# Mutating a minibinder against sorting nexin-3

Sorting nexin-3 target: MRQFQSFSSSIESSLPQPHKQQSSSEIYAEPENFLEIEVTNPKTHFPHPDHRGMFTDYELICRTNVPAFTKRMSRVRRRYSDFELFRKCLLKELSLSSHPKIAVPHLPGKILLGNRFNDEVIQERMQSLNKWMIAVAGHPLLQSGSKVLVRFVEDEKFTG

Starting binder: MTPAQRERAAILKRRIDQALLWIELFLEGPEREGYTPGETAEVLAEVGEILRDFIARYREVVQ

A model of the two together, with the target as the first chain:
Amino acid sequence: MRQFQSFSSSIESSLPQPHKQQSSSEIYAEPENFLEIEVTNPKTHFPHPDHRGMFTDYELICRTNVPAFTKRMSRVRRRYSDFELFRKCLLKELSLSSHPKIAVPHLPGKILLGNRFNDEVIQERMQSLNKWMIAVAGHPLLQSGSKVLVRFVEDEKFTG
Amino acid sequence: MTPAQRERAAILKRRIDQALLWIELFLEGPEREGYTPGETAEVLAEVGEILRDFIARYREVVQ
Repeated sequence: MRQFQSFSSSIESSLPQPHKQQSSSEIYAEPENFLEIEVTNPKTHFPHPDHRGMFTDYELICRTNVPAFTKRMSRVRRRYSDFELFRKCLLKELSLSSHPKIAVPHLPGKILLGNRFNDEVIQERMQSLNKWMIAVAGHPLLQSGSKVLVRFVEDEKFTG
Repeated sequence: MTPAQRERAAILKRRIDQALLWIELFLEGPEREGYTPGETAEVLAEVGEILRDFIARYREVVQ
């Protein structure tokens, strides 16, 4: 049962191909495109002894066979402000394209007050960012055409 | 099912789960992005078509 989690391809590669027959040999010879993504392994950094500039980042792991991605596996670290920049850049990319209207869900709320370095809060944010990233990166229209998405999962430093 | 069919079914189920998660997150706040009710319906309809395609392909593989 748990082995039935699918890895969907991009919309372009996942659309039924005209005139293609789906025999057992064709299914066996041509796997579905997939994209697996995970936000995990939080780490809190202390650039100064007095806790100034203290921040938490997360590991962003992506495994994929989708042709638009240059790496089959990527592993980078991203902090919340990187996700904010990513969403902003993604929306700009979409506004410049002739794509159908694609909505990008709101990020989980920014933690402005309280104990944002509490382990429980960090774990909840990790879980929320993980869900958000899975949904956004899993959107079929983005996988086939978004260079911002590719850079976000592959570049060591994300600058937009 | 063959090993290839099992793998394809697993990938399609994951894509269905991802589309459902996207819908859940989108419904939490389309108004915050300035979407009108009509635009919201259009976005949901588009993802719904994608979801329907994945489900249909999943059914073909597991039958």

All structures and binding effects described here were computed, not measured.

## Arg8 to Gln, Ala10 to Glu, Lys13 to Glu

The candidate containing Arg8 to Gln, Ala10 to Glu and Lys13 to Glu in the binder's first helix was predicted to bind more loosely than the starting design, which remained the baseline. Gln8 still lay against target Glu32 but lacked arginine's salt bridge, a plausible cost. Positions 10 and 13 had no lasting target contact before or after.

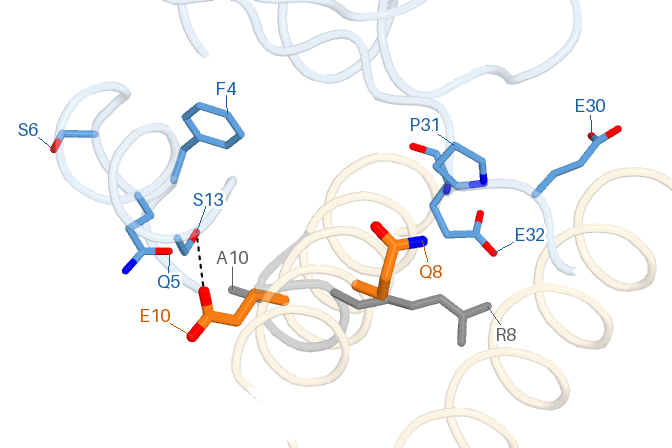
Arg8 to Gln and Ala10 to Glu near target Pro31 and Glu32, with old side chains gray, new ones orange and target residues blue. Here and below, any dashes link polar atoms that lie close in one sampled model; only those that persist from model to model count as bonds in the text.

## Glu46 to Asp, Phe54 to Glu

Glu46 to Asp and Phe54 to Glu, in the second helix, made for a worse predicted binder. Phe54 had rested on target Pro140, a nonpolar surface that a carboxylate suits poorly, and Glu54 lost that contact. Asp46 gave up only glancing contacts.

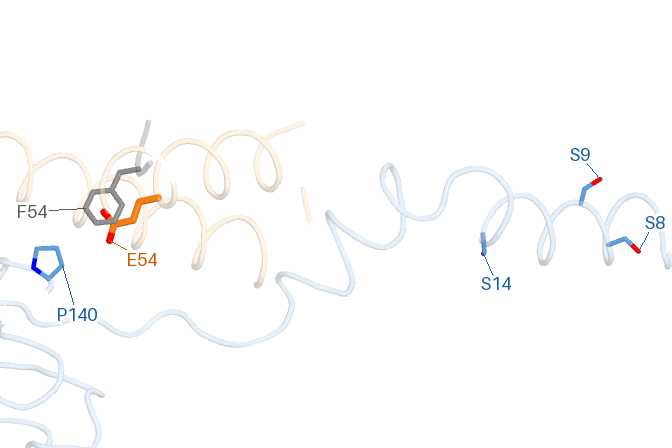
Phe54 to Glu, with target Ser8, Ser9 and Pro140.

## Arg15 to His, Glu33 to Tyr, Val43 to Tyr

Here Arg15 to His, Glu33 to Tyr and Val43 to Tyr sharply lowered predicted binding. His15 traded hydrogen bonds to the target's Gln143 and Gly138 backbone for one to its Asn33 backbone. In the binder's loop, Tyr33 lost the salt bridge to target Arg87. Tyr43 settled against target Ala103, apparently without making up the difference.

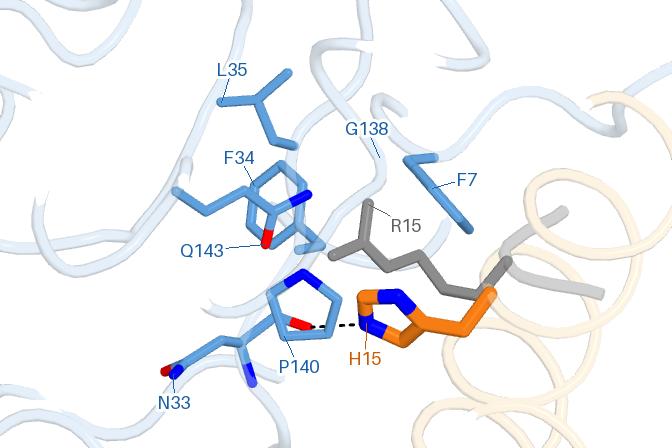
Arg15 to His, with target Asn33, Gly138 and Gln143.

## Arg8 to Tyr, Phe26 to Thr, Glu33 to Ser

When Arg8 to Tyr, Phe26 to Thr and Glu33 to Ser entered the baseline, predicted binding was greatly weakened. No reliable pose emerged, leaving the new contacts unknown. The original side chains had paired with target Glu32 and Arg87 and covered its Ala103.

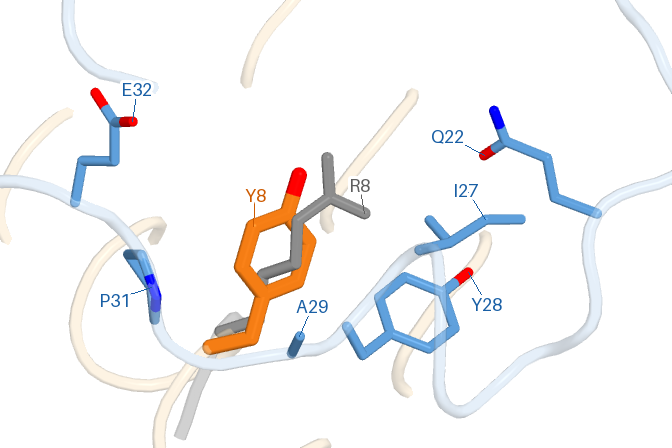
Arg8 to Tyr, with target Pro31 and Glu32.

## Ile11 to Met, Lys13 to Arg

The sequence containing Ile11 to Met and Lys13 to Arg was predicted to bind far more loosely, and its placement was also uncertain. Ile11 had nestled against target Glu32 and Phe34, while Lys13 had no stable contact. Flexible methionine may have fitted less well than branched isoleucine.

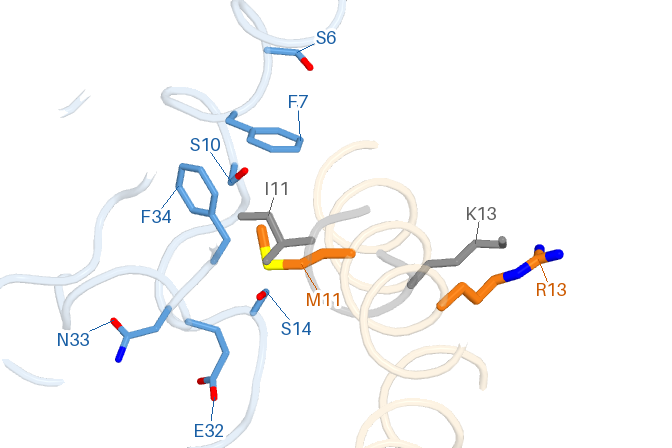
Ile11 to Met and Lys13 to Arg, with target Glu32, Asn33 and Phe34.

## Arg32 to Glu, Glu33 to Asp

Arg32 to Glu and Glu33 to Asp made for a better predicted binder, which became the baseline. Binder position 32 let go of target His106, and the shorter Asp33 kept its hydrogen bond to His106 but lost the Arg87 salt bridge. These losses did not explain the gain, though the pose shifted, bringing binder Trp22 onto target Ile102 and Pro140.

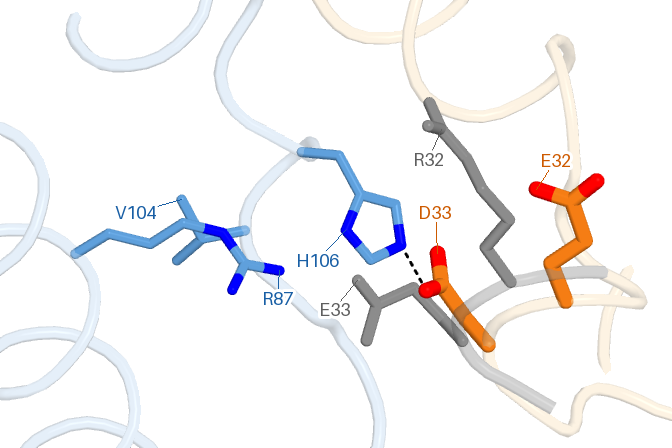
Glu33 to Asp and Arg32 to Glu, with target Arg87, Val104 and His106.

## Ala19 to Leu

Here Ala19 to Leu raised predicted binding and was carried forward. Alanine, in the first helix, had only grazed target Gly138, whereas leucine reached Pro140. This mutation came alone, so the gain was its own, probably from burying more nonpolar surface.

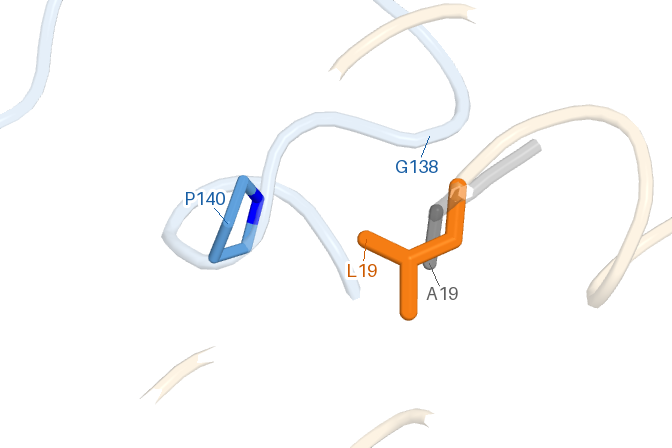
Ala19 to Leu, with target Gly138 and Pro140.

## Leu21 to Arg, Glu46 to Tyr, Val47 to Leu

When Leu21 to Arg, Glu46 to Tyr and Val47 to Leu were introduced, predicted binding was greatly weakened. Arg21 stayed on target Ile134 and Ala135 but lost leucine's contact with Lys131, whose positive charge may have repelled it. Tyr46 moved from target Phe4 to Ile102 and Pro140, and Leu47 kept valine's contact with Pro140.

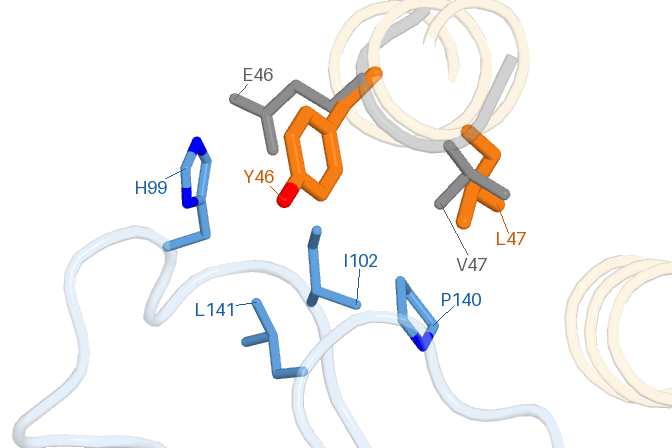
Glu46 to Tyr and Val47 to Leu near target Ile102 and Pro140, with the old binder overlaid on the new pose.

## Trp22 to Phe, Gly29 to Thr, Glu46 to Phe

The candidate containing Trp22 to Phe, Gly29 to Thr and Glu46 to Phe was predicted to bind more tightly and became the baseline. Phe22 gave up a hydrogen bond to the target's Ala103 backbone but filled the same largely nonpolar site and also touched Gly138. Thr29 reached target His106, and Phe46 covered Ile102 and Pro140. Tyr46 had made those contacts too, so they alone could not explain the gain.

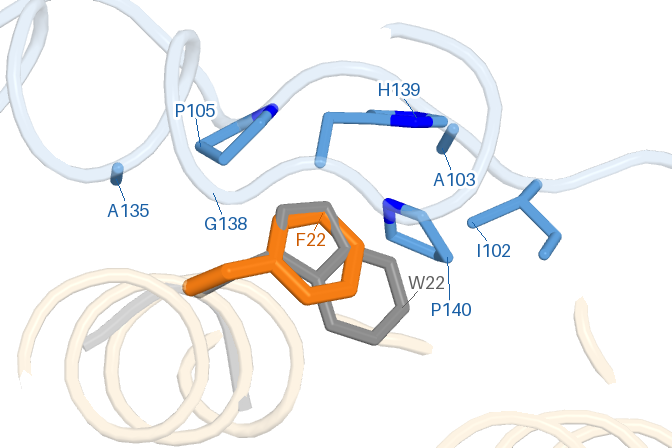
Trp22 to Phe, with target Ile102, Ala103, Pro105, Ala135, His139 and Pro140.

## Glu60 to Arg

Glu60 to Arg made for an essentially unchanged predicted binder and was not kept. Glutamate, near the end of the second helix, had merely brushed target Ser25, and arginine found no lasting partner. Charge seemed to matter little this far out.

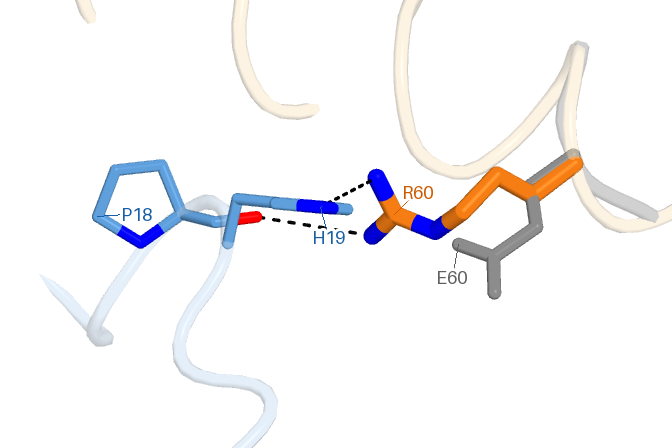
Glu60 to Arg near target Pro18 and His19, with the old binder overlaid on the new pose.

## Leu12 to Asp, Leu21 to Trp

Here Leu12 to Asp and Leu21 to Trp lowered predicted binding. Leu12 had leaned on target Glu32, and aspartate put a like charge beside it, a likely penalty. Trp21 kept target Lys131 and Ile134 and added Ala135, but the pose shifted and binder Arg15 changed hydrogen-bond partners.

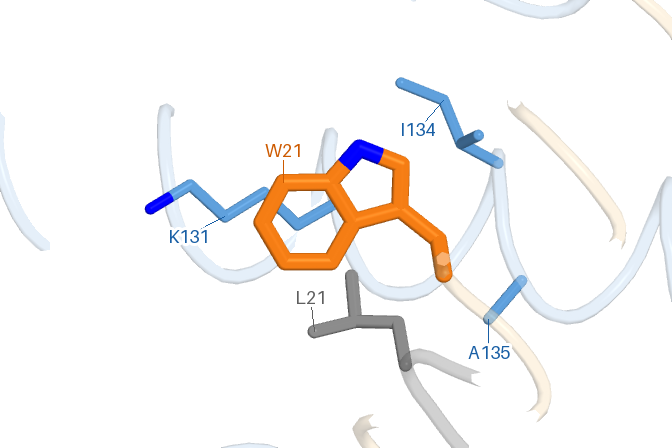
Leu21 to Trp, with target Lys131, Ile134 and Ala135.

## Glu39 to Asp

When Glu39 to Asp was introduced, predicted binding was left essentially unchanged, and the baseline stood. Glu39, in the second helix, had paired with target Lys101 in the starting design, but that contact had since gone. Aspartate made none either.

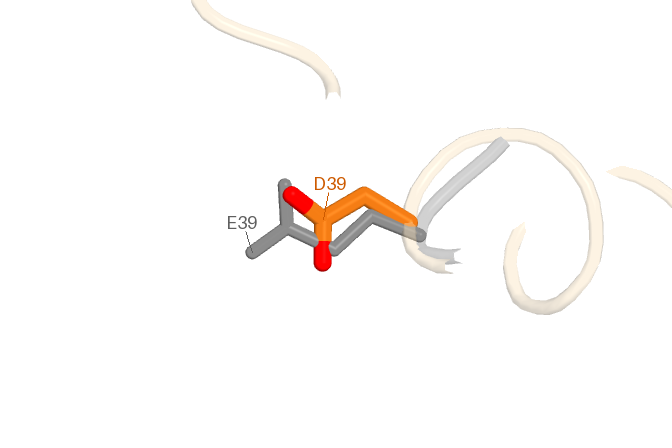
Glu39 to Asp, with no target residue close enough to draw.

## Ile11 to Ser, Phe22 to Trp, Asp33 to Pro

The sequence containing Ile11 to Ser, Phe22 to Trp and Asp33 to Pro was predicted to bind far more loosely. The small Ser11 only skimmed target Glu32 and Phe34. Trp22 regained its hydrogen bond to target Ala103 but lost Ala135 and Gly138, and Pro33 lost the hydrogen bond to target His106. Any of these could have contributed.

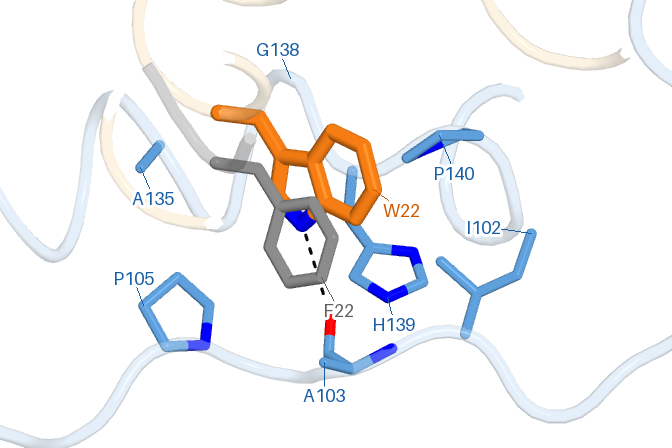
Phe22 to Trp, with target Ala103, Pro105, Ala135, Gly138 and His139.

## Val47 to Met

Val47 to Met made for a binder of about the same predicted strength and was set aside. Both side chains rested on target Pro140, so extra nonpolar length seemed to add little.

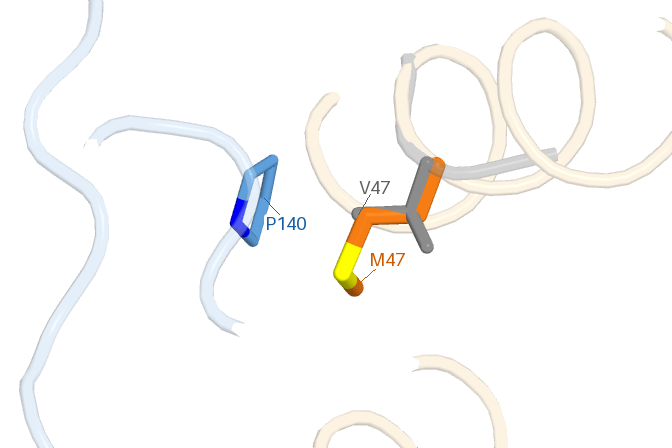
Val47 to Met beside target Pro140, with the old binder overlaid on the new pose.

## Asp17 to Tyr, Thr29 to Ser, Val47 to His

Here Asp17 to Tyr, Thr29 to Ser and Val47 to His raised predicted binding, giving a new baseline. His47 left target Pro140 to lie against His139 and hydrogen-bond with it, which valine's side chain could not do. Tyr17 just reached target Ile134, and Ser29 loosened its hold on His106. The new bond was a plausible contributor but was never tested alone.

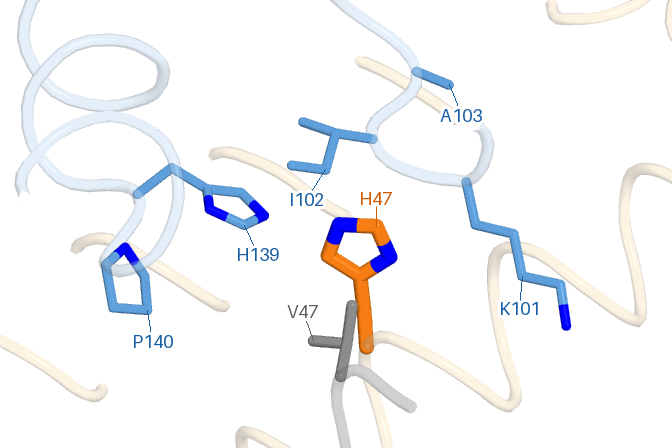
Val47 to His, with target Ala103, His139 and Pro140.

## Leu12 to Tyr, Leu21 to Tyr

When Leu12 to Tyr and Leu21 to Tyr were introduced, predicted binding was greatly weakened. Tyr12 added a hydrogen bond to target Glu32, and Tyr21 kept leucine's neighbors, so these contacts did not explain the drop. The rings may have been too bulky: the pose shifted, and binder Arg57 lost its salt bridge to target Glu32.

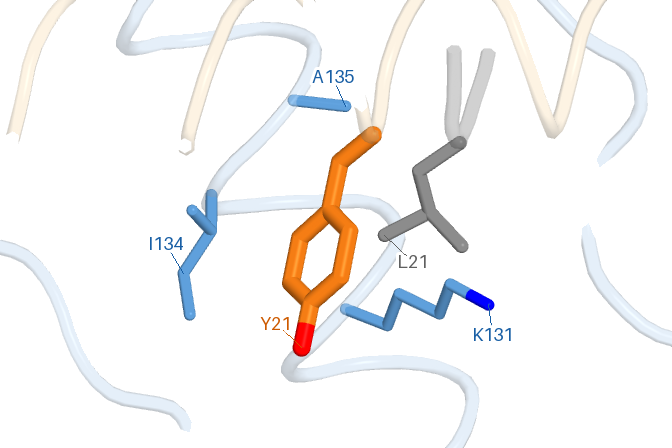
Leu21 to Tyr, with target Lys131, Ile134 and Ala135.

## What this target wants from a binder

The best design carried Tyr17, Leu19, Phe22, Ser29, Glu32, Asp33, Phe46 and His47. It had a confidently modelled interface and was predicted to bind far better than the start.

Final binder: MTPAQRERAAILKRRIYQLLLFIELFLESPEEDGYTPGETAEVLAFHGEILRDFIARYREVVQ

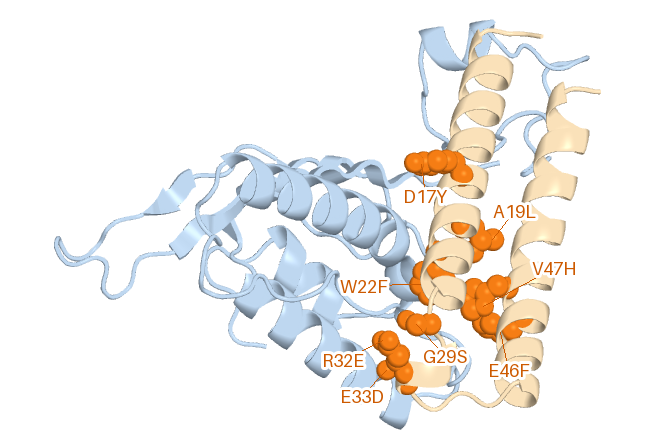
The final complex, with the target pale blue, the binder pale orange and side chains differing from the start as orange spheres.

The predictions favored a nonpolar core. Binder Leu21, Phe22 and Leu25 covered the target's helix from Lys131 to Val136 and the nearby Pro105, while Phe46 met Leu141 and Phe54 met Pro140. Leu19 was the only mutation to improve predicted binding alone, although its Pro140 contact did not persist in the final model.

Around that core, the predictions favored matched polar partners: a short acid at binder position 33 for target Arg87 and His106, histidine at 47 for His139, and arginine at 15 for Gln143. Near target Glu32, they favored arginines at binder positions 8 and 57, with aliphatic Ile11 and Leu12.

They disfavored candidates that put acids at binder positions 12 or 54, removed the acid at 33, replaced Arg8, Ile11 or Arg15, or enlarged Leu21. Those mutations all came in combinations, so each warning remains an inference. The swaps at peripheral positions 39 and 60 made little predicted difference.